Mutating a minibinder against a Brevundimonas MoaD/ThiS family protein

The target is a MoaD/ThiS family protein from Brevundimonas: MAVVKLFGTLGDIAGWSEATLDGATLGQIKAAAAGDNARLADHLDHRSTLVILNATLTPHSLRSDDLPIAPEDEVAFGSPVGGG

The starting minibinder is: SNDLADYGPEELIMVAIILAEAIIDFNKKRPDKAVIKRRFRRAVKTIEDAAKPELAKGAIAFIKQFAKQQGIDLDN

Predicted starting complex, target first:
């Protein structure tokens, strides 16, 4: 279980800004965060969306769905562009 | 190249805002100024390493000023 937080416009799209989600990889965390919300899923996959793992920005080269997410990891997603 | 190489100064400031908010929010329940300071220093270094220096000045200044408002001096 990882703590997941949404910043920028992502919280408005999701209807929440913080959740504890089950997942061992970034892809599993994104799937758990999106659920049936296709708009959120598209934003979480967008290349401009920031992935911040334990207060460290994840570079694009390490930003794969296979990226391991440990228990107790702090995962944040944020959109630096768009409606906000 | 990195995620930040294509960002202009306005987008880099938005990146800095999101990083700073994430740092504070994840530490709000048990604030530890040493942890927060280290995380802000890491954020500055990430932007310095990944962006063009002339475009990153505002974002770096924002993080330093934001940290100072939290009682944290990143320049010592």
């Amino acid at each position: 279980m990882a703590v997941v937080k949404l910043f920028g416009t992502l919280g408005d799209i999701a209807g929440w800004s913080e959740a504890t989600l089950d997942g061992a990889t970034l892809g599993q965390i994104k799937a758990a965060a999106a659920g049936d919300n296709a708009r959120l899923a598209d934003h979480l996959d967008h290349r401009s969306t920031l992935v911040i793992l334990n207060a460290t920005l994840t570079p694009h080269s390490l930003r794969s769905d296979d990226l391991p997410i440990a228990p107790e990891d702090e995962v944040a997603f944020g959109s630096p562009v768009g409606g906000g | 190249s990195n995620d930040l190489a294509d960002y202009g100064p306005e987008e880099l400031i938005m990146v800095a805002i999101i990083l700073a908010e994430a740092i504070i929010d994840f530490n709000k329940k048990r604030p530890d100024k040493a942890v927060i300071k280290r995380r802000f220093r890491r954020a500055v270094k990430t932007i310095e390493d990944a962006a063009k220096p002339e475009l990153a000045k505002g974002a770096i200044a924002f993080i330093k000023q934001f940290a100072k408002q939290q009682g944290i001096d990143l320049d010592n």

All structures and binding changes here come from computational prediction, not from laboratory measurement.

Step 1 mutates the starting binder, our initial reference, from L to I at position 4 and I to L at position 18. L4 touches target L57, while I18, in helix 1, lies against target F7, L50, G78, S79 and P80. Carrying these mutations, the binder is predicted to bind far more weakly than the reference. I4 still reaches L57, but L18 keeps only F7 and G78. Leucine and isoleucine differ in branching, so side-chain shape at 18 is the likelier cause.

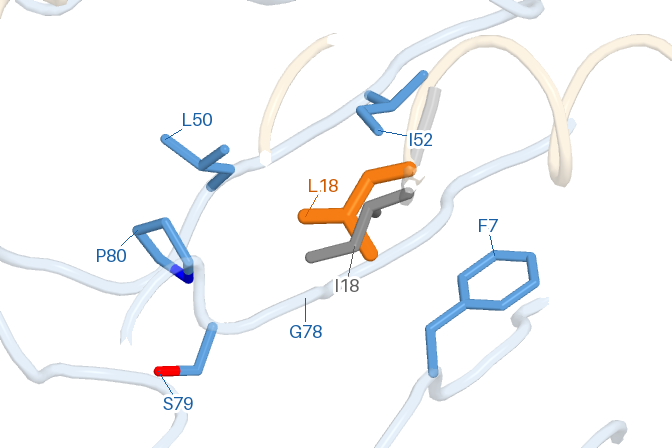
I to L at position 18 near target F7, L50, G78 and P80, with the old side chain gray, the new one orange and target residues blue. These views use one predicted model apiece and draw its polar contacts as dashes; the text follows the consensus of the predictions, so the two can differ.

Step 2 tries V to I at position 15 and D to V at position 25. V15 touches target L50 and P80. D25 rests against target F7 and forms a salt bridge and a backbone hydrogen bond with target K5. Set against the reference, the variant is predicted to bind more weakly. I15 keeps its partners, but V25 retains only a simple contact with K5, and binder I18 loses P80. Either the lost interactions at 25 or crowding at 15 could be responsible.

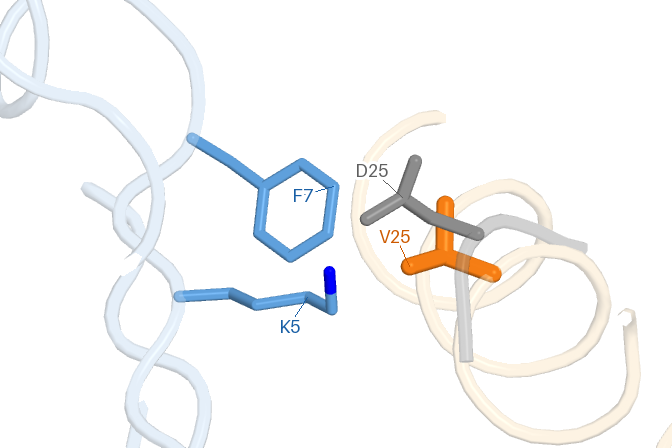
D to V at position 25, with target K5 and F7.

Step 3 reverses charges: D to K at position 3 and R to E at position 39. D3, in the opening loop, touches target P59 and hydrogen-bonds to target H60. R39, in helix 2, touches target A55 and pairs with target E74. The mutations weaken predicted binding. K3 leaves its partners and sits by the similarly charged target R47, while E39 loses the salt bridge and only grazes A55. Both reversals plausibly suit the local charges poorly.

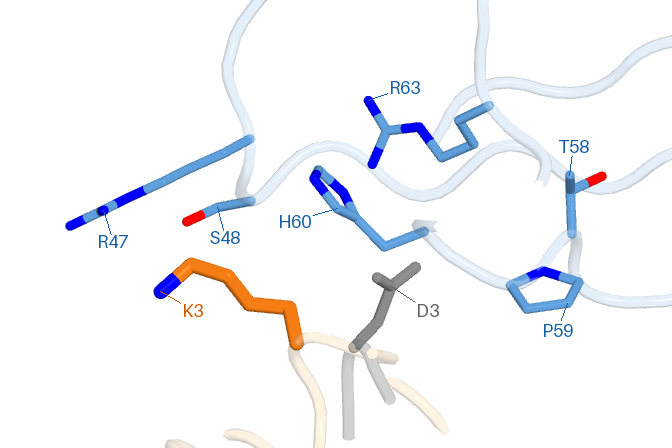
D to K at position 3, with target R47, P59 and H60.

Step 4 makes Y to F at position 7 and D to K at position 25. Loop residue Y7 hydrogen-bonds to the backbone of target S48, and D25 engages target K5 and F7. With the reference as the baseline, predicted affinity stays about level, and the variant is not kept. Binder F7 trades the hydrogen bond for contact with target S48 and P80. K25 keeps both neighbors and the backbone hydrogen bond, suggesting that the salt bridge is dispensable here.

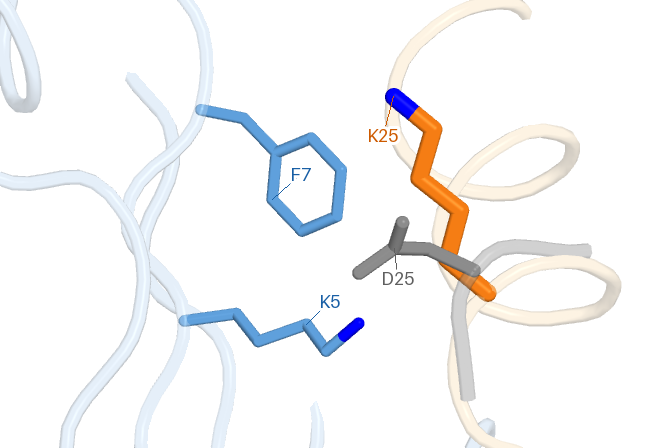
D to K at position 25, with target K5 and F7.

Step 5 pairs A to L at position 22 with R to K at position 42. A22 sits against target F7, and R42, in helix 2, just brushes target T56. In predicted binding, the advantage goes heavily to the reference. The variant cannot be placed reliably on the target, so there are no new contacts to read. One possibility is that leucine is too bulky where helix 1 approaches the target closely.

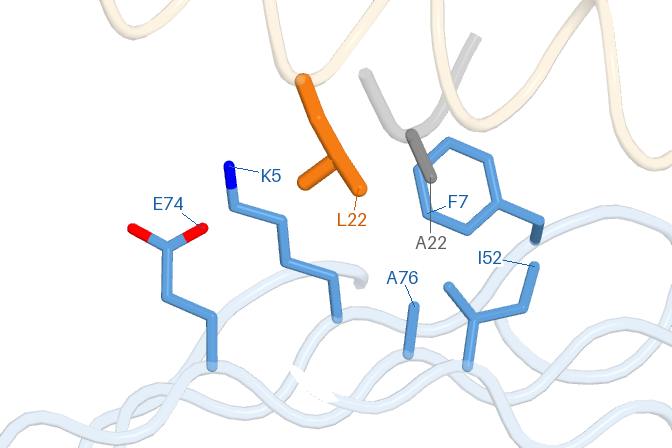
A to L at position 22, with target F7, I52 and A76.

Step 6 introduces D to N at position 3 and F to R at position 26. D3 engages target P59 and H60, while F26, in helix 1, covers target V3, K5, E74, V75 and A76. With these mutations, the binder is essentially unchanged in predicted binding, and the reference stands. N3 gives up its partners and merely skims target R47. R26 hydrogen-bonds to target N54, touches target A55 and forms a salt bridge with E74. A gain at 26 may be offsetting a loss at 3.

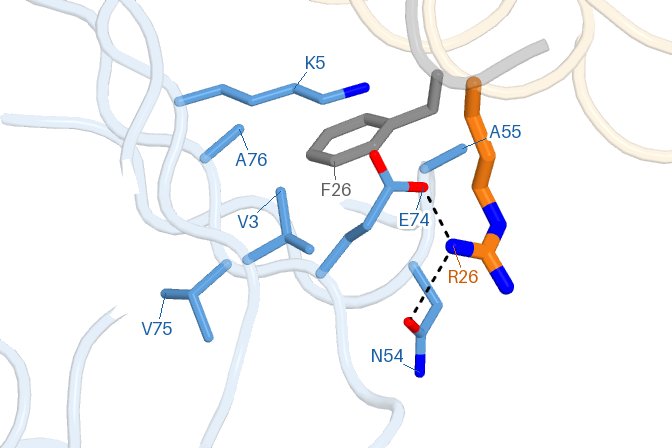
F to R at position 26, with target V3, K5, N54, A55 and E74.

Step 7 tests D to W at position 3 and V to M at position 15. D3 hydrogen-bonds to target H60, and V15 meets target L50 and P80. Of the two designs, the variant is the weaker predicted binder. W3 lies along target L57, T58 and P59 without those hydrogen bonds, and M15 exchanges P80 for L57. The new hydrophobic contact apparently fails to replace what is lost.

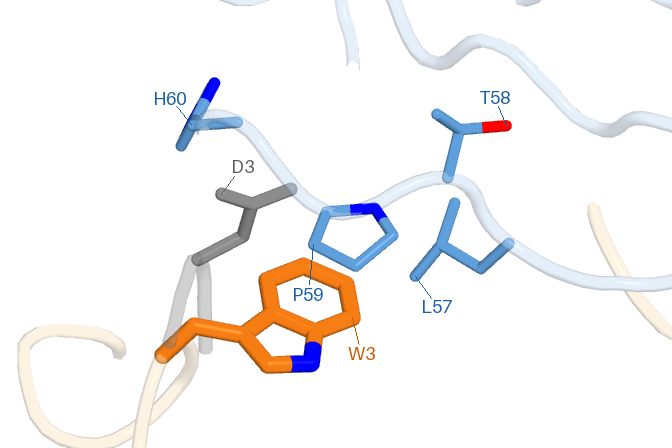
D to W at position 3, with the old binder laid onto the new pose beside target L57, T58, P59 and H60.

Step 8 combines I to R at position 17 with F to R at position 26. I17, in helix 1, has no lasting target contact, and F26 covers the patch around target V3 and E74. The pair improves predicted binding and is carried into the new reference. R17 finds no stable partner, while R26 again bonds with target N54 and E74. Unlike in step 6, binder D3 is retained. The polar bonds of R26 are a plausible source of the gain, though R17 may contribute indirectly.

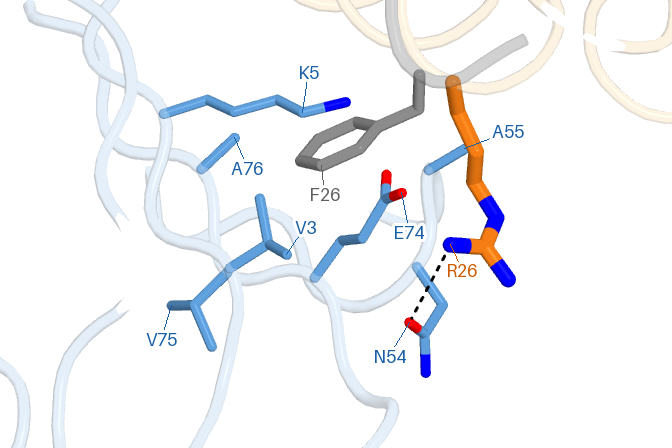
F to R at position 26, with target N54, A55, E74 and A76.

Step 9 changes R to K at position 38 and F to L at position 40, both in helix 2 and neither in regular contact with the target. Relative to the reference, the mutations raise predicted affinity, and both are kept. The new residues do not engage the target either, so the contacts do not explain this gain.

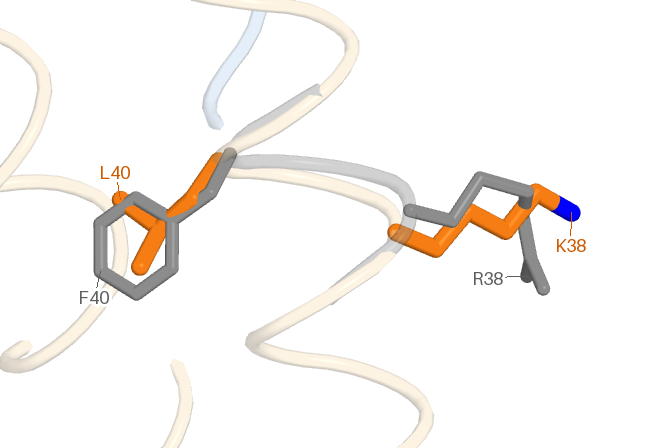
R to K at position 38 and F to L at position 40, with no target residue near enough to draw.

Step 10 makes V to L at position 15 and A to G at position 22. V15 touches target L50 and P80, and A22 now touches target I52 as well as F7. The predicted comparison strongly favors the reference. The binder shifts: L15 meets target L50, I52 and L57, G22 only grazes target A55, and binder I18 loses L50, G78 and S79. Glycine removes a methyl group and tends to loosen helices, which, along with extra bulk at 15, may unseat helix 1.

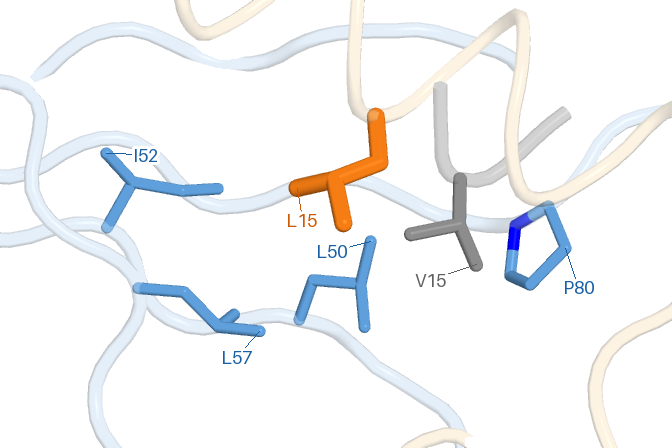
V to L at position 15, with target L50, I52, L57 and P80.

Step 11 tries I to L at position 18 and E to R at position 21. I18 contacts target L50, G78, S79 and P80, and E21 leans on target F7. Carrying this pair, the binder is impaired in predicted binding. R21 still touches F7, while L18 gains F7 but loses S79 and P80. Those losses echo step 1, suggesting that isoleucine fits this target loop better.

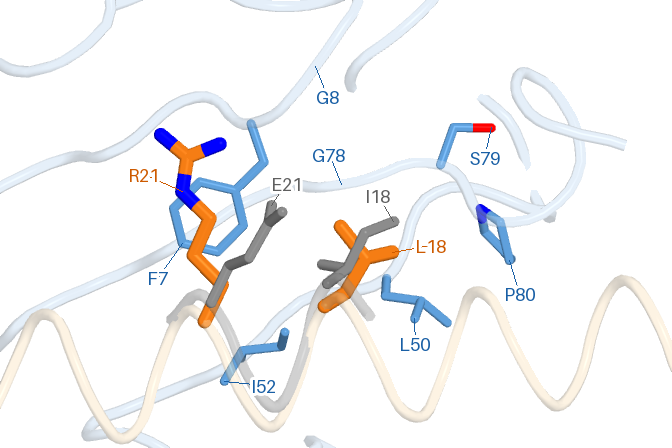
I to L at position 18 and E to R at position 21, with target F7, L50, G78, S79 and P80.

Step 12 alters helix 1 with L to M at position 19 and I to V at position 23. L19 touches target I52 and L57, and I23 brushes target A55. Compared with the reference, the variant is expected to bind more weakly. V23 still brushes A55, but M19 loses I52. Branched leucine may fill this hydrophobic space better than flexible methionine.

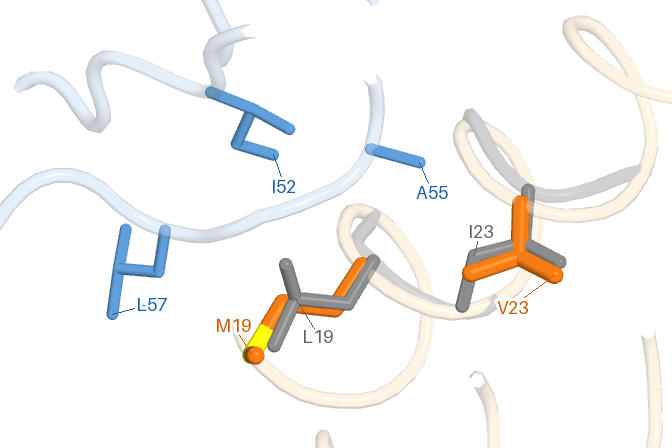
L to M at position 19 and I to V at position 23, with target I52, A55 and L57.

Step 13 brings D to W at position 3 and R to K at position 26. D3 hydrogen-bonds to the backbone of target H60, while R26 touches target N54 and pairs with target E74. Together the mutations weaken modelled binding. W3 spreads over target L57 through H60 without the hydrogen bond, and K26 stays beside E74 without the salt bridge. Either loss could matter, and positive charge alone seems insufficient to reproduce arginine's bonding.

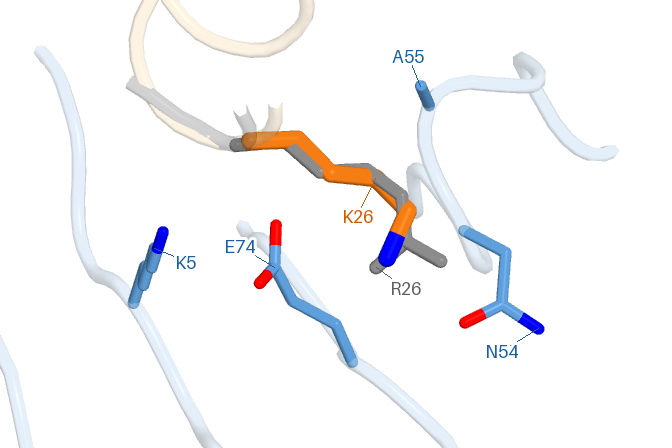
R to K at position 26, with target N54, A55 and E74.

Step 14 pairs Y to F at position 7 with I to A at position 18. Y7 hydrogen-bonds to target S48 and touches target P80, while I18 lies against target L50 and G78 through P80. Taking the reference as the baseline, predicted affinity falls sharply, and no trustworthy bound arrangement emerges. Because the same mutation at 7 is tolerated in step 4, albeit in another background, the loss of hydrophobic bulk at 18 is the stronger suspect.

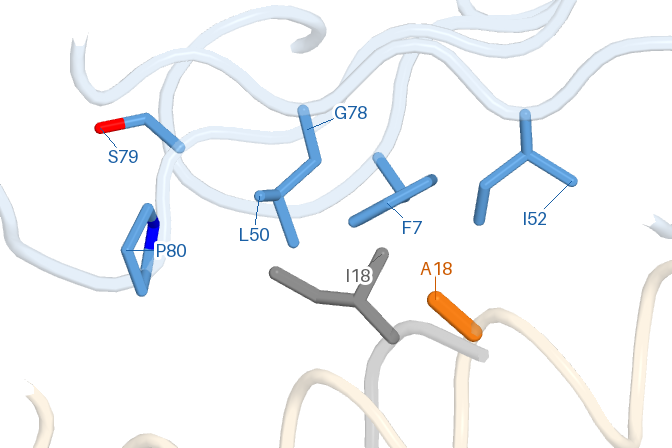
I to A at position 18, with target L50, G78, S79 and P80.

Step 15 tests R to Q at position 39 and Q to H at position 70. In the current reference R39 only skims target T56, and Q70, in helix 3, has no consistent target contact. The predicted advantage goes to the variant, which becomes the reference. Q39 settles against target A55, and H70 stays out of the interface. With binder R26 now paired to target E74, a neutral residue may suit position 39 better, though its effect is not isolated.

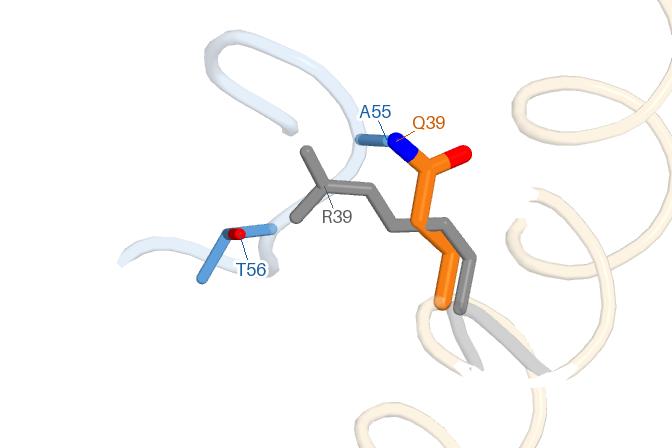
R to Q at position 39, with target A55 and T56.

Step 16 makes M to Q at position 14, A to E at position 50, L to D at position 55 and Q to N at position 69. M14 touches target P80, while the others, in helices 2 and 3, lack stable target contacts. Carrying all four, the binder is improved in predicted binding, and they are kept. Q14 still touches P80, the other three remain unengaged, and binder Y7 gains contact with target V81. That contact may help, but no single mutation can be credited.

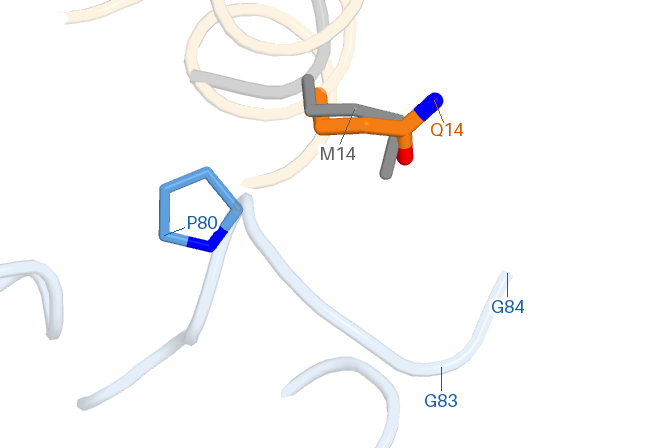
M to Q at position 14, with target P80, G83 and G84.

The best design overall carries the mutations of steps 8, 9, 15 and 16. It has a confidently modelled interface and is predicted to bind far better than the start. Its sequence is: SNDLADYGPEELIQVARILAEAIIDRNKKRPDKAVIKKQLRRAVKTIEDEAKPEDAKGAIAFIKQFAKNHGIDLDN

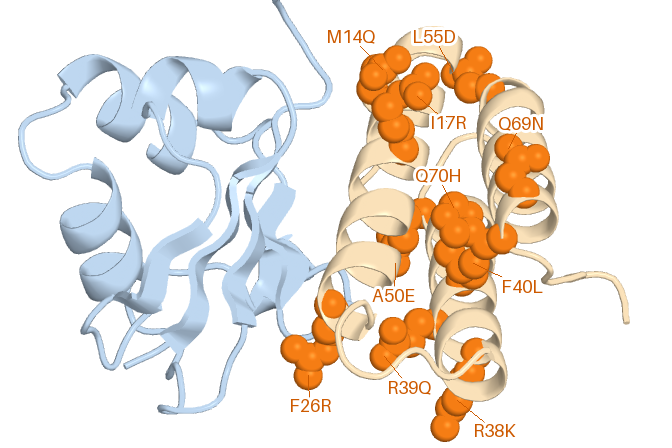
The final complex, with the target pale blue, the binder pale orange and side chains that differ from the start as orange spheres.

The predictions favor a binder whose first helix fits closely against the target's hydrophobic surface of F7, L50, I52, L57 and P80. On the binder, that means isoleucine at 18, compact valine at 15, leucine at 19 and small, helix-friendly alanine at 22. Polar bonds surround this core: aspartate at 3 to the backbone of target H60, tyrosine at 7 to the backbone of target S48, and arginine at 26 to target N54 and E74. In the final model, binder D25, K28 and R42 also bond with target K5, E18 and T56, respectively, though the charge at 25 appears negotiable. Glutamine is accommodated at 14 and 39.

Since mutations always come in groups, these preferences are inferences, and some gains arise without any change in contacts. The predictions disfavor variants that enlarge 15, reshape or shrink 18, put methionine at 19, or put leucine or glycine at 22. At the rim, they disfavor those with tryptophan or lysine at 3, valine at 25, lysine in place of arginine at 26, or glutamate at 39.